Side-chain replacements in a minibinder against a TetR-type protein

The starting design is a 67-residue minibinder whose two helices lie against a mostly helical surface of its target, a bacterial HTH tetR-type domain-containing protein.

Target sequence: MESIEYKFAETLKSSELSLKQRQVLISSLKLFSEIGFENTTSNLIAEHAGVSEGTVFSYFKTKEGILDAILSRFLEQVIPEVIADFSDKRFIIEQETFSLFLKSIVQDRLVFIQNNKMQVKILLSRSLIDKKISEELGNIIVRSIIKPISPILNQFKENGVIRDWSNERIVRYILALSLSYTIPMIINDNGDINIDKVTSEIVECLSFALVTVK

Starting binder sequence: MMTEEELEEFRKAFEKFQEALMKFLEAFFKSLRNGGKPSKEFLKALKEYQEAHHQLMKLAAKLKEKQ

Here is the predicted structure of the unmutated complex.
Amino acid sequence: MESIEYKFAETLKSSELSLKQRQVLISSLKLFSEIGFENTTSNLIAEHAGVSEGTVFSYFKTKEGILDAILSRFLEQVIPEVIADFSDKRFIIEQETFSLFLKSIVQDRLVFIQNNKMQVKILLSRSLIDKKISEELGNIIVRSIIKPISPILNQFKENGVIRDWSNERIVRYILALSLSYTIPMIINDNGDINIDKVTSEIVECLSFALVTVK
Amino acid sequence: MMTEEELEEFRKAFEKFQEALMKFLEAFFKSLRNGGKPSKEFLKALKEYQEAHHQLMKLAAKLKEKQ
């Protein structure tokens, strides 16, 4: 199963981190995901990781330092790799209409969020209060989503099929609606959505805004 | 086919929806960070988000009928 958590663990195996450092990061990610950043203490991390509290602090200094180390790996190594599967997608090459193209993107993004609920929750919560994290996530979106789909968006615009909006605006609309429909999953941890139904509703809404030819 | 006036109406509804979404997420994560029950601010933000989302979808459905 493709996931941020799995990819995160894989990055630790190939890193220069000691076994104890890796256990601290893995335990912290689990605890942050399960009980939240604020409720996770250094004592809980040390206990879960099987190390002393002194060991936790000797490498990462603070709980915030641990979170920053996790988020740096997410943003630099994990997220770009997971999204690379998106950018190397046949739906960019094989779609005949904008509606089919949009359906493929939206469905792919909803599945991604469903498979990575806890990690998306952590990234969102941190990005709302940390400008550096917000900017880095924005840069990843440009490199890994906007830039790869821009040729097909530009072709649709050149052919007069869709509005001549910036590709950033088009992607922002797609992502905002996709995220909004996943809020029950993010909040409820075990919430389900009907991917096909939600995809159809989002595609319908965005097609009315973007399509210029009937 | 959407007129420019209809497109602008949709754009304004979408921007309002996007703003409400961000305020709701901020209130939600603030409530979660405090380990607490939903605050009045959270419930207000949830209601405004739900209303903005409903209005956006209602507008989209209305515009679909004109096809």
């Amino acid at each position: 199963m493709e996931s941020i958590e799995y990819k995160f663990a894989e990055t630790l195996k190939s890193s220069e981190l000691s076994l104890k450092q890796r256990q601290v990061l893995i335990s912290s990610l689990k605890l942050f995901s399960e009980i939240g950043f604020e409720n996770t203490t250094s004592n809980l991390i040390a206990e879960h990781a099987g190390v002393s509290e002194g060991t936790v602090f000797s490498y990462f200094k603070t709980k915030e330092g641990i979170l920053d180390a996790i988020l740096s790996r997410f943003l630099e190594q994990v997220i770009p790799e997971v999204i690379a599967d998106f950018s190397d997608k046949r739906f960019i090459i094989e779609q005949e209409t904008f509606s089919l193209f949009l359906k493929s993107i939206v469905q792919d993004r909803l599945v991604f969020i469903q498979n990575n609920k806890m990690q998306v929750k952590i990234l969102l919560s941190r990005s709302l209060i940390d400008k550096k994290i917000s900017e880095e996530l924005g840069n990843i979106i440009v490199r890994s989503i906007i830039k790869p789909i821009s040729p097909i968006l530009n072709q649709f615009k050149e052919n007069g099929v869709i509005r001549d909006w910036s590709n950033e605006r088009i992607v922002r609309y797609i992502l905002a609606l996709s995220l909004s429909y996943t809020i029950p999953m993010i909040i409820n941890d075990n919430g389900d959505i009907n991917i096909d139904k939600v995809t159809s509703e989002i595609v319908e809404c965005l097609s009315f805004a973007l399509v210029t030819v009937k | 086919m959407m007129t420019e006036e209809e497109l602008e109406e949709f754009r304004k509804a979408f921007e309002k929806f996007q703003e409400a979404l961000m305020k709701f997420l901020e209130a939600f994560f603030k409530s979660l960070r405090n380990g607490g029950k939903p605050s009045k601010e959270f419930l207000k933000a949830l209601k405004e988000y739900q209303e903005a989302h409903h209005q956006l979808m209602k507008l989209a459905a209305k515009l679909k009928e004109k096809q």

The first helix lays a row of hydrophobic side chains along the target, while the second runs from target S180 and Y181 to C205 and F208. All structures and binding changes described here are computational predictions, not experimental observations. Each mutant is made from, and compared with, the best design so far, called the reference.

The mutant L25H/F29Y alters L25, which grazes the target, and F29, which rests on target K121, L124, S125 and L128. The predicted hold on the target is looser. No reliable pose emerges, so the idea that polar groups suit this patch poorly is only an inference.

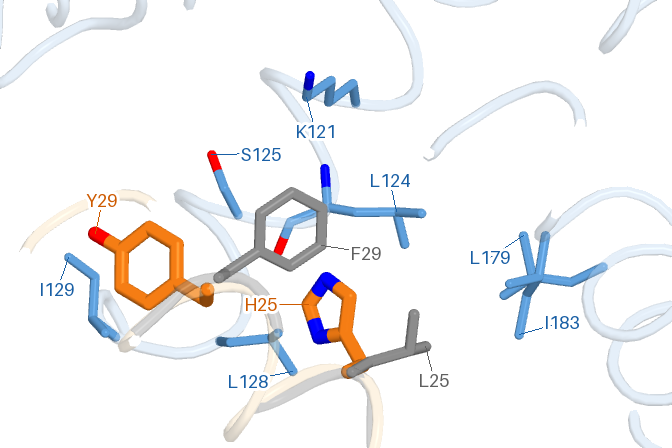
F29Y and L25H are overlaid on the reference pose near target K121, L124 and L128, with old side chains gray, new ones orange and target residues blue. Throughout, dashed lines are the polar contacts of just the one model drawn; the text counts only contacts that most of the models share.

In E15R/M22L/Q67N, the original E15 pairs with target R172 and hydrogen-bonds to Y173, M22 brushes target L128, and Q67 meets target F208. The replacements are predicted to render the binder less potent at binding. Its placement is uncertain, though an arginine facing target R172 could be repelled.

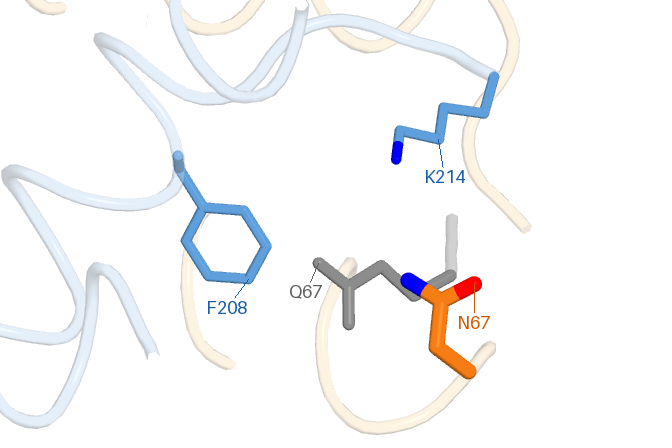
Q67N is shown beside target F208 and K214.

F14S/L32M/K64E replaces a ring lying on target Y173, A176 and L177, a leucine near target K121, and a lysine paired with target E204. The set is modelled as affinity-reducing, with no dependable pose. Losing either the ring or the salt bridge could be responsible.

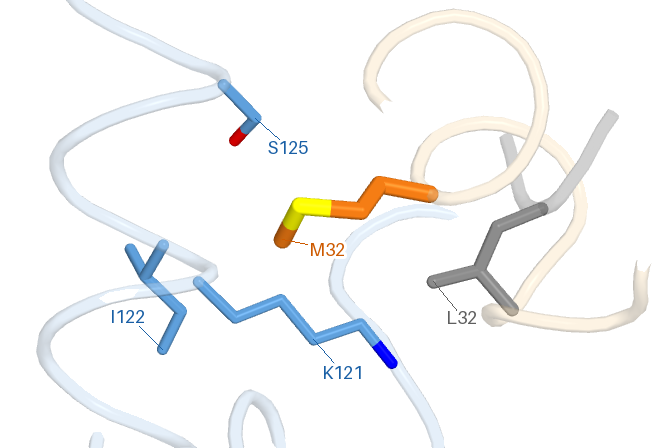
L32M is shown with target K121, I122 and S125.

E26Q/L56Y changes residues that contact target L128 and C205, respectively. It weakens predicted binding and leaves the new contacts unresolved. Tyrosine may be too bulky beside target C205, but its effect is not isolated.

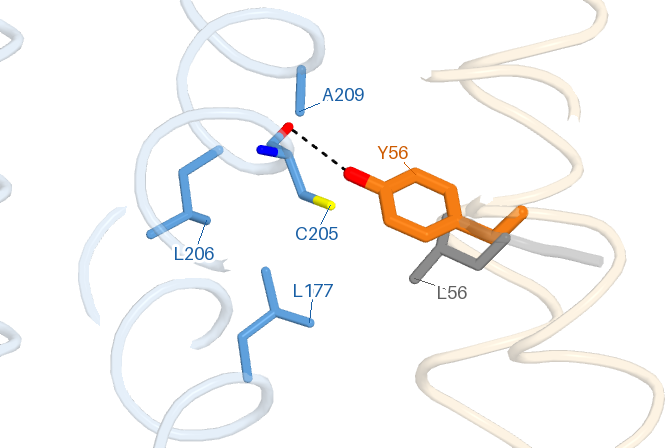
L56Y is shown among target L177, C205, L206 and A209.

F10L/E15L/R33S involves F10, against target C205 and A209, E15, paired with target R172, and R33, against target E38. With these replacements, the binder is expected to bind more loosely. The pose is unreliable, although reduced packing and a lost charge pair are plausible causes.

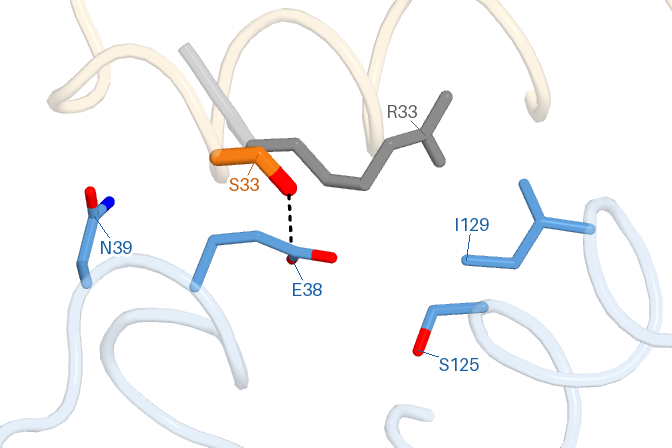
R33S is shown near target E38, N39 and I129.

F29K/L32R/L63I replaces the ring lying between target K121 and L128, plus leucines that skim target K121 and F208. The computed outcome for target engagement is a loss. No clear arrangement is found, but new positive charges near target K121 may be unfavorable.

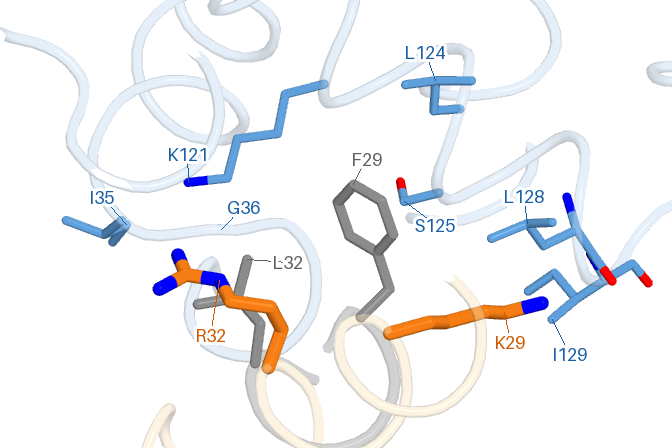
F29K and L32R are overlaid on the reference pose near target K121, S125 and L128.

L7V/F24E alters L7, which leans on target R163, and F24, which covers target I183 and I187. The modelled hold is looser, and the binder cannot be placed with confidence. A carboxylate would probably be a poor partner for two isoleucines.

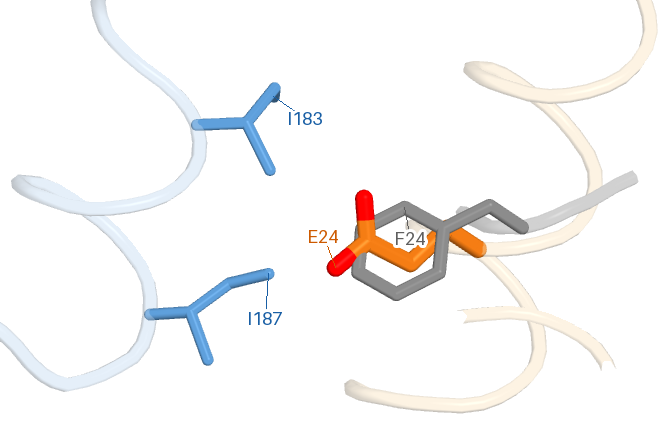
F24E is shown with target I183 and I187.

In M2P/F10W, the original methionine touches target F208 and the phenylalanine touches target C205 and A209. The pair renders the binder far more potent in predicted binding and becomes the reference. P2 keeps the methionine's contact, while W10 also reaches target W165 and Y173. The larger indole probably fills this aromatic site better, although proline may contribute.

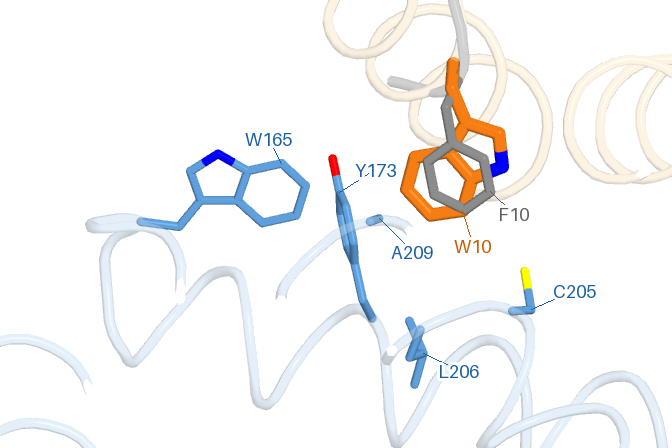
F10W is shown among target W165, Y173, C205 and A209.

F28N/Q67H changes residues resting on target I187 and F208, respectively. It is predicted to be strongly affinity-reducing. N28 still meets target I187, whereas H67 only grazes target F208. A small polar amide likely covers isoleucine less well than a phenyl ring, though the two replacements are not separated here.

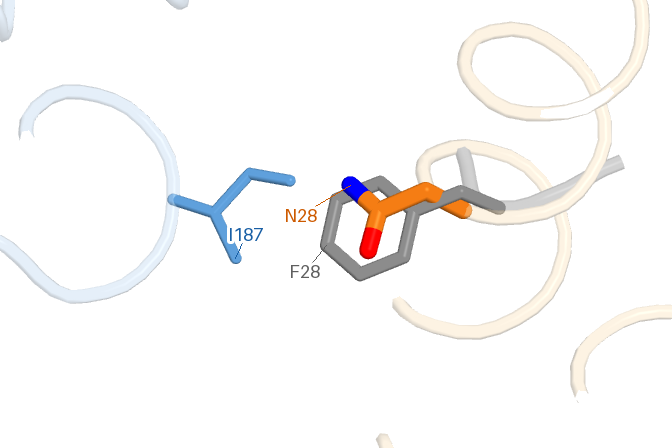
F28N is shown beside target I187.

L7Y/R33W/K64R involves L7, against target R163 and A209, R33, now against target I129, and K64, paired with target E204. It greatly weakens computed binding. Y7 shifts to target V213, W33 spreads over target G36, F37, R126 and I129, and R64 keeps the salt bridge. Binder W10 loses target W165, suggesting that disrupted packing there outweighs the added contacts.

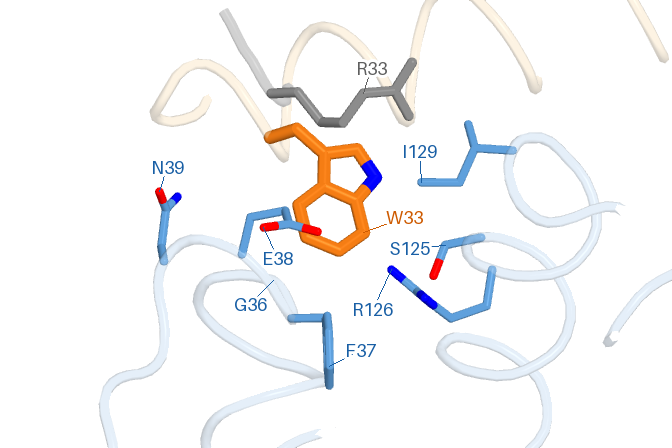
R33W is shown with target G36, F37, R126 and I129.

In Q18E/L32I/A60V, the original Q18 hydrogen-bonds to target R172 and touches A176, while binder L32 and A60 have no stable target contact. Once these replacements are made, the binder is predicted to bind more tightly, and it becomes the reference. E18 forms a salt bridge with target R172, V60 reaches target C205, and I32 brushes target I35, G36 and N39. Binder W10 gains a hydrogen bond to the target C205 backbone, while binder E15 loses its links to target R172 and Y173. The relocated charge pair and fuller packing may both help.

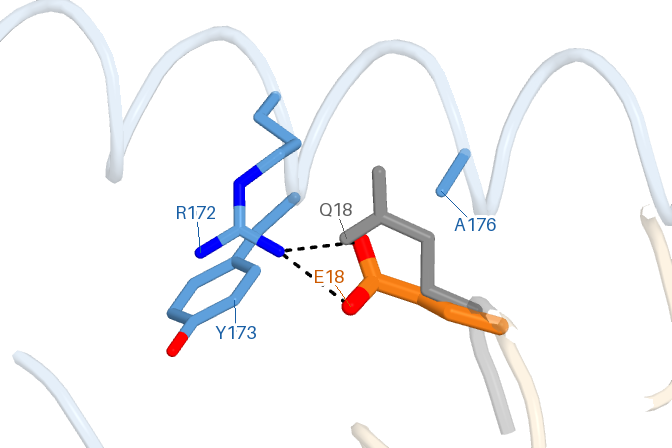
Q18E is shown with target R172, Y173 and A176.

R33Y/H53F/Q67H alters R33, on target E38 and I129, H53, which hydrogen-bonds to target S180 and touches Y181, and Q67, which skims target F208. The predicted result is a loss of engagement. Y33 moves to target I35, G36 and S125, F53 keeps target Y181 without the hydrogen bond, and H67 stays peripheral. Binder E26 and F28 lose target L128 and K121, respectively, which may contribute.

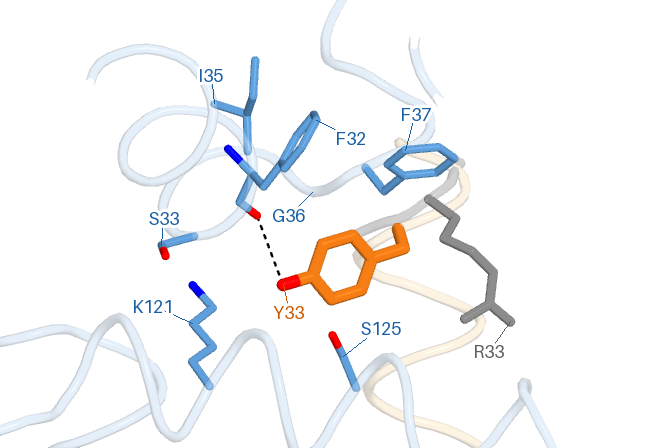
R33Y is shown near target I35, G36 and S125.

L21Y/L25F/L63G replaces L21, on target S180 and I183, the lightly engaged L25, and L63, on target F208. The expected hold is far looser. Y21 meets target A176 and F25 meets target L124, L128 and I183, but G63 scarcely reaches the target, and binder Y49 and H53 lose their side-chain hydrogen bonds to target S180. The larger rings may crowd the interface, and glycine may destabilize the second helix.

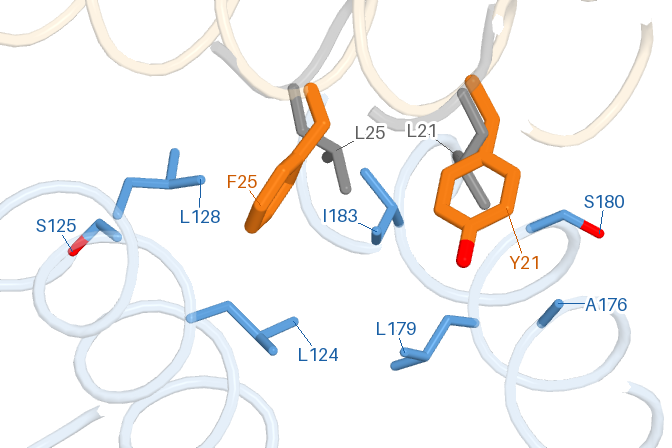
L25F and L21Y are shown with target L124, L128, A176 and I183.

F17H/R33D/H53F changes F17, on target A176, L177 and S180, R33, on target E38 and I129, and H53, on target S180 and Y181. In the model, it renders the binder less potent at binding. H17 trades packing for a hydrogen bond to target S180, D33 hardly reaches target E38, and F53 retains target Y181. Lost hydrophobic cover and neighboring negative charges are possible causes.

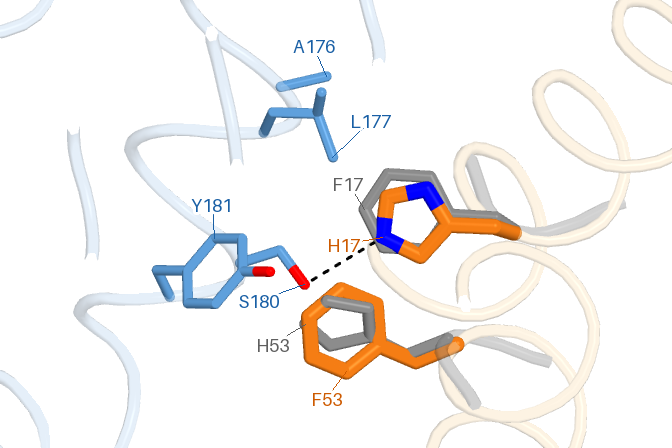
F17H and H53F are shown with target A176, L177, S180 and Y181.

In R11I/Y49F/H53F, the original R11 grazes target R169 and Y173, while binder Y49 and H53 both hydrogen-bond to target S180. The set is predicted to be affinity-enhancing and becomes the reference. I11 rests on target W165, F49 on target S180 and I183, and F53 on target S180 and Y181. Nonpolar packing apparently compensates for the lost hydrogen bonds. Since H53F also occurs in two mutants that fare worse, it cannot be credited alone.

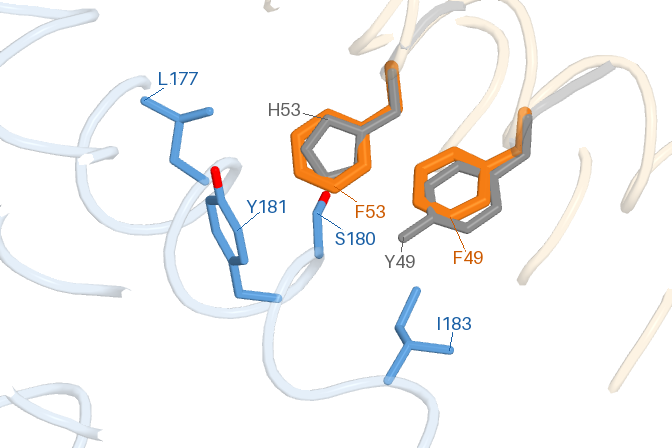
H53F and Y49F are shown with target S180, Y181 and I183.

M1G/R33Y/Q67H alters M1, on target T212, R33, on target E38 and I129, and Q67, at the edge of target F208. It leaves predicted binding about as it is, and the reference stands. Y33 contacts target I35, G36, K121 and S125 and makes hydrogen bonds involving backbone atoms with target S33 and N39. G1 and H67 make only glancing contact, and binder K64 loses target F208, so gains and losses may cancel.

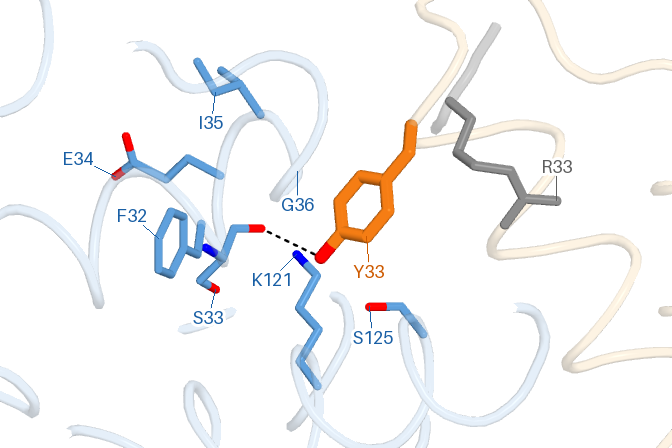
Binder R33Y is shown with target S33, I35, G36, K121 and S125.

The best design overall carries M2P/F10W/R11I/Q18E/L32I/Y49F/H53F/A60V. Its interface is modelled with confidence, and its predicted binding is far better than that of the starting design.

Final binder sequence: MPTEEELEEWIKAFEKFEEALMKFLEAFFKSIRNGGKPSKEFLKALKEFQEAFHQLMKLVAKLKEKQ

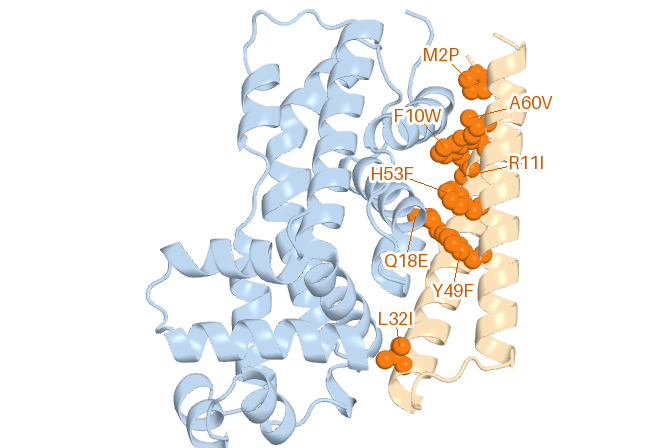
The final complex is shown with the target pale blue, the binder pale orange and side chains that differ from the start as orange spheres.

The predictions favor a largely hydrophobic binder face, with the caveat that every replacement is tested in combination. Tryptophan at position 10, flanked by L7 and I11, occupies the target site formed by W165, Y173, C205 and A209. Phenylalanines at binder positions 14, 17, 24, 28, 49 and 53 cover the target helix from Y173 to I187, and F29 covers target L124 and L128. Aliphatic side chains at binder positions 56, 57, 60 and 63 meet target C205 and F208, while binder E18 and K64 complement target R172 and E204.

The predictions disfavor combinations that put small, polar or charged residues in place of the first helix's phenylalanines, add bulky rings at positions 7, 21 or 56, or bring like charges together. Aromatic residues at position 33 add contacts without a net predicted gain in any combination tried, so preserving the central packing appears more valuable than extending the rim.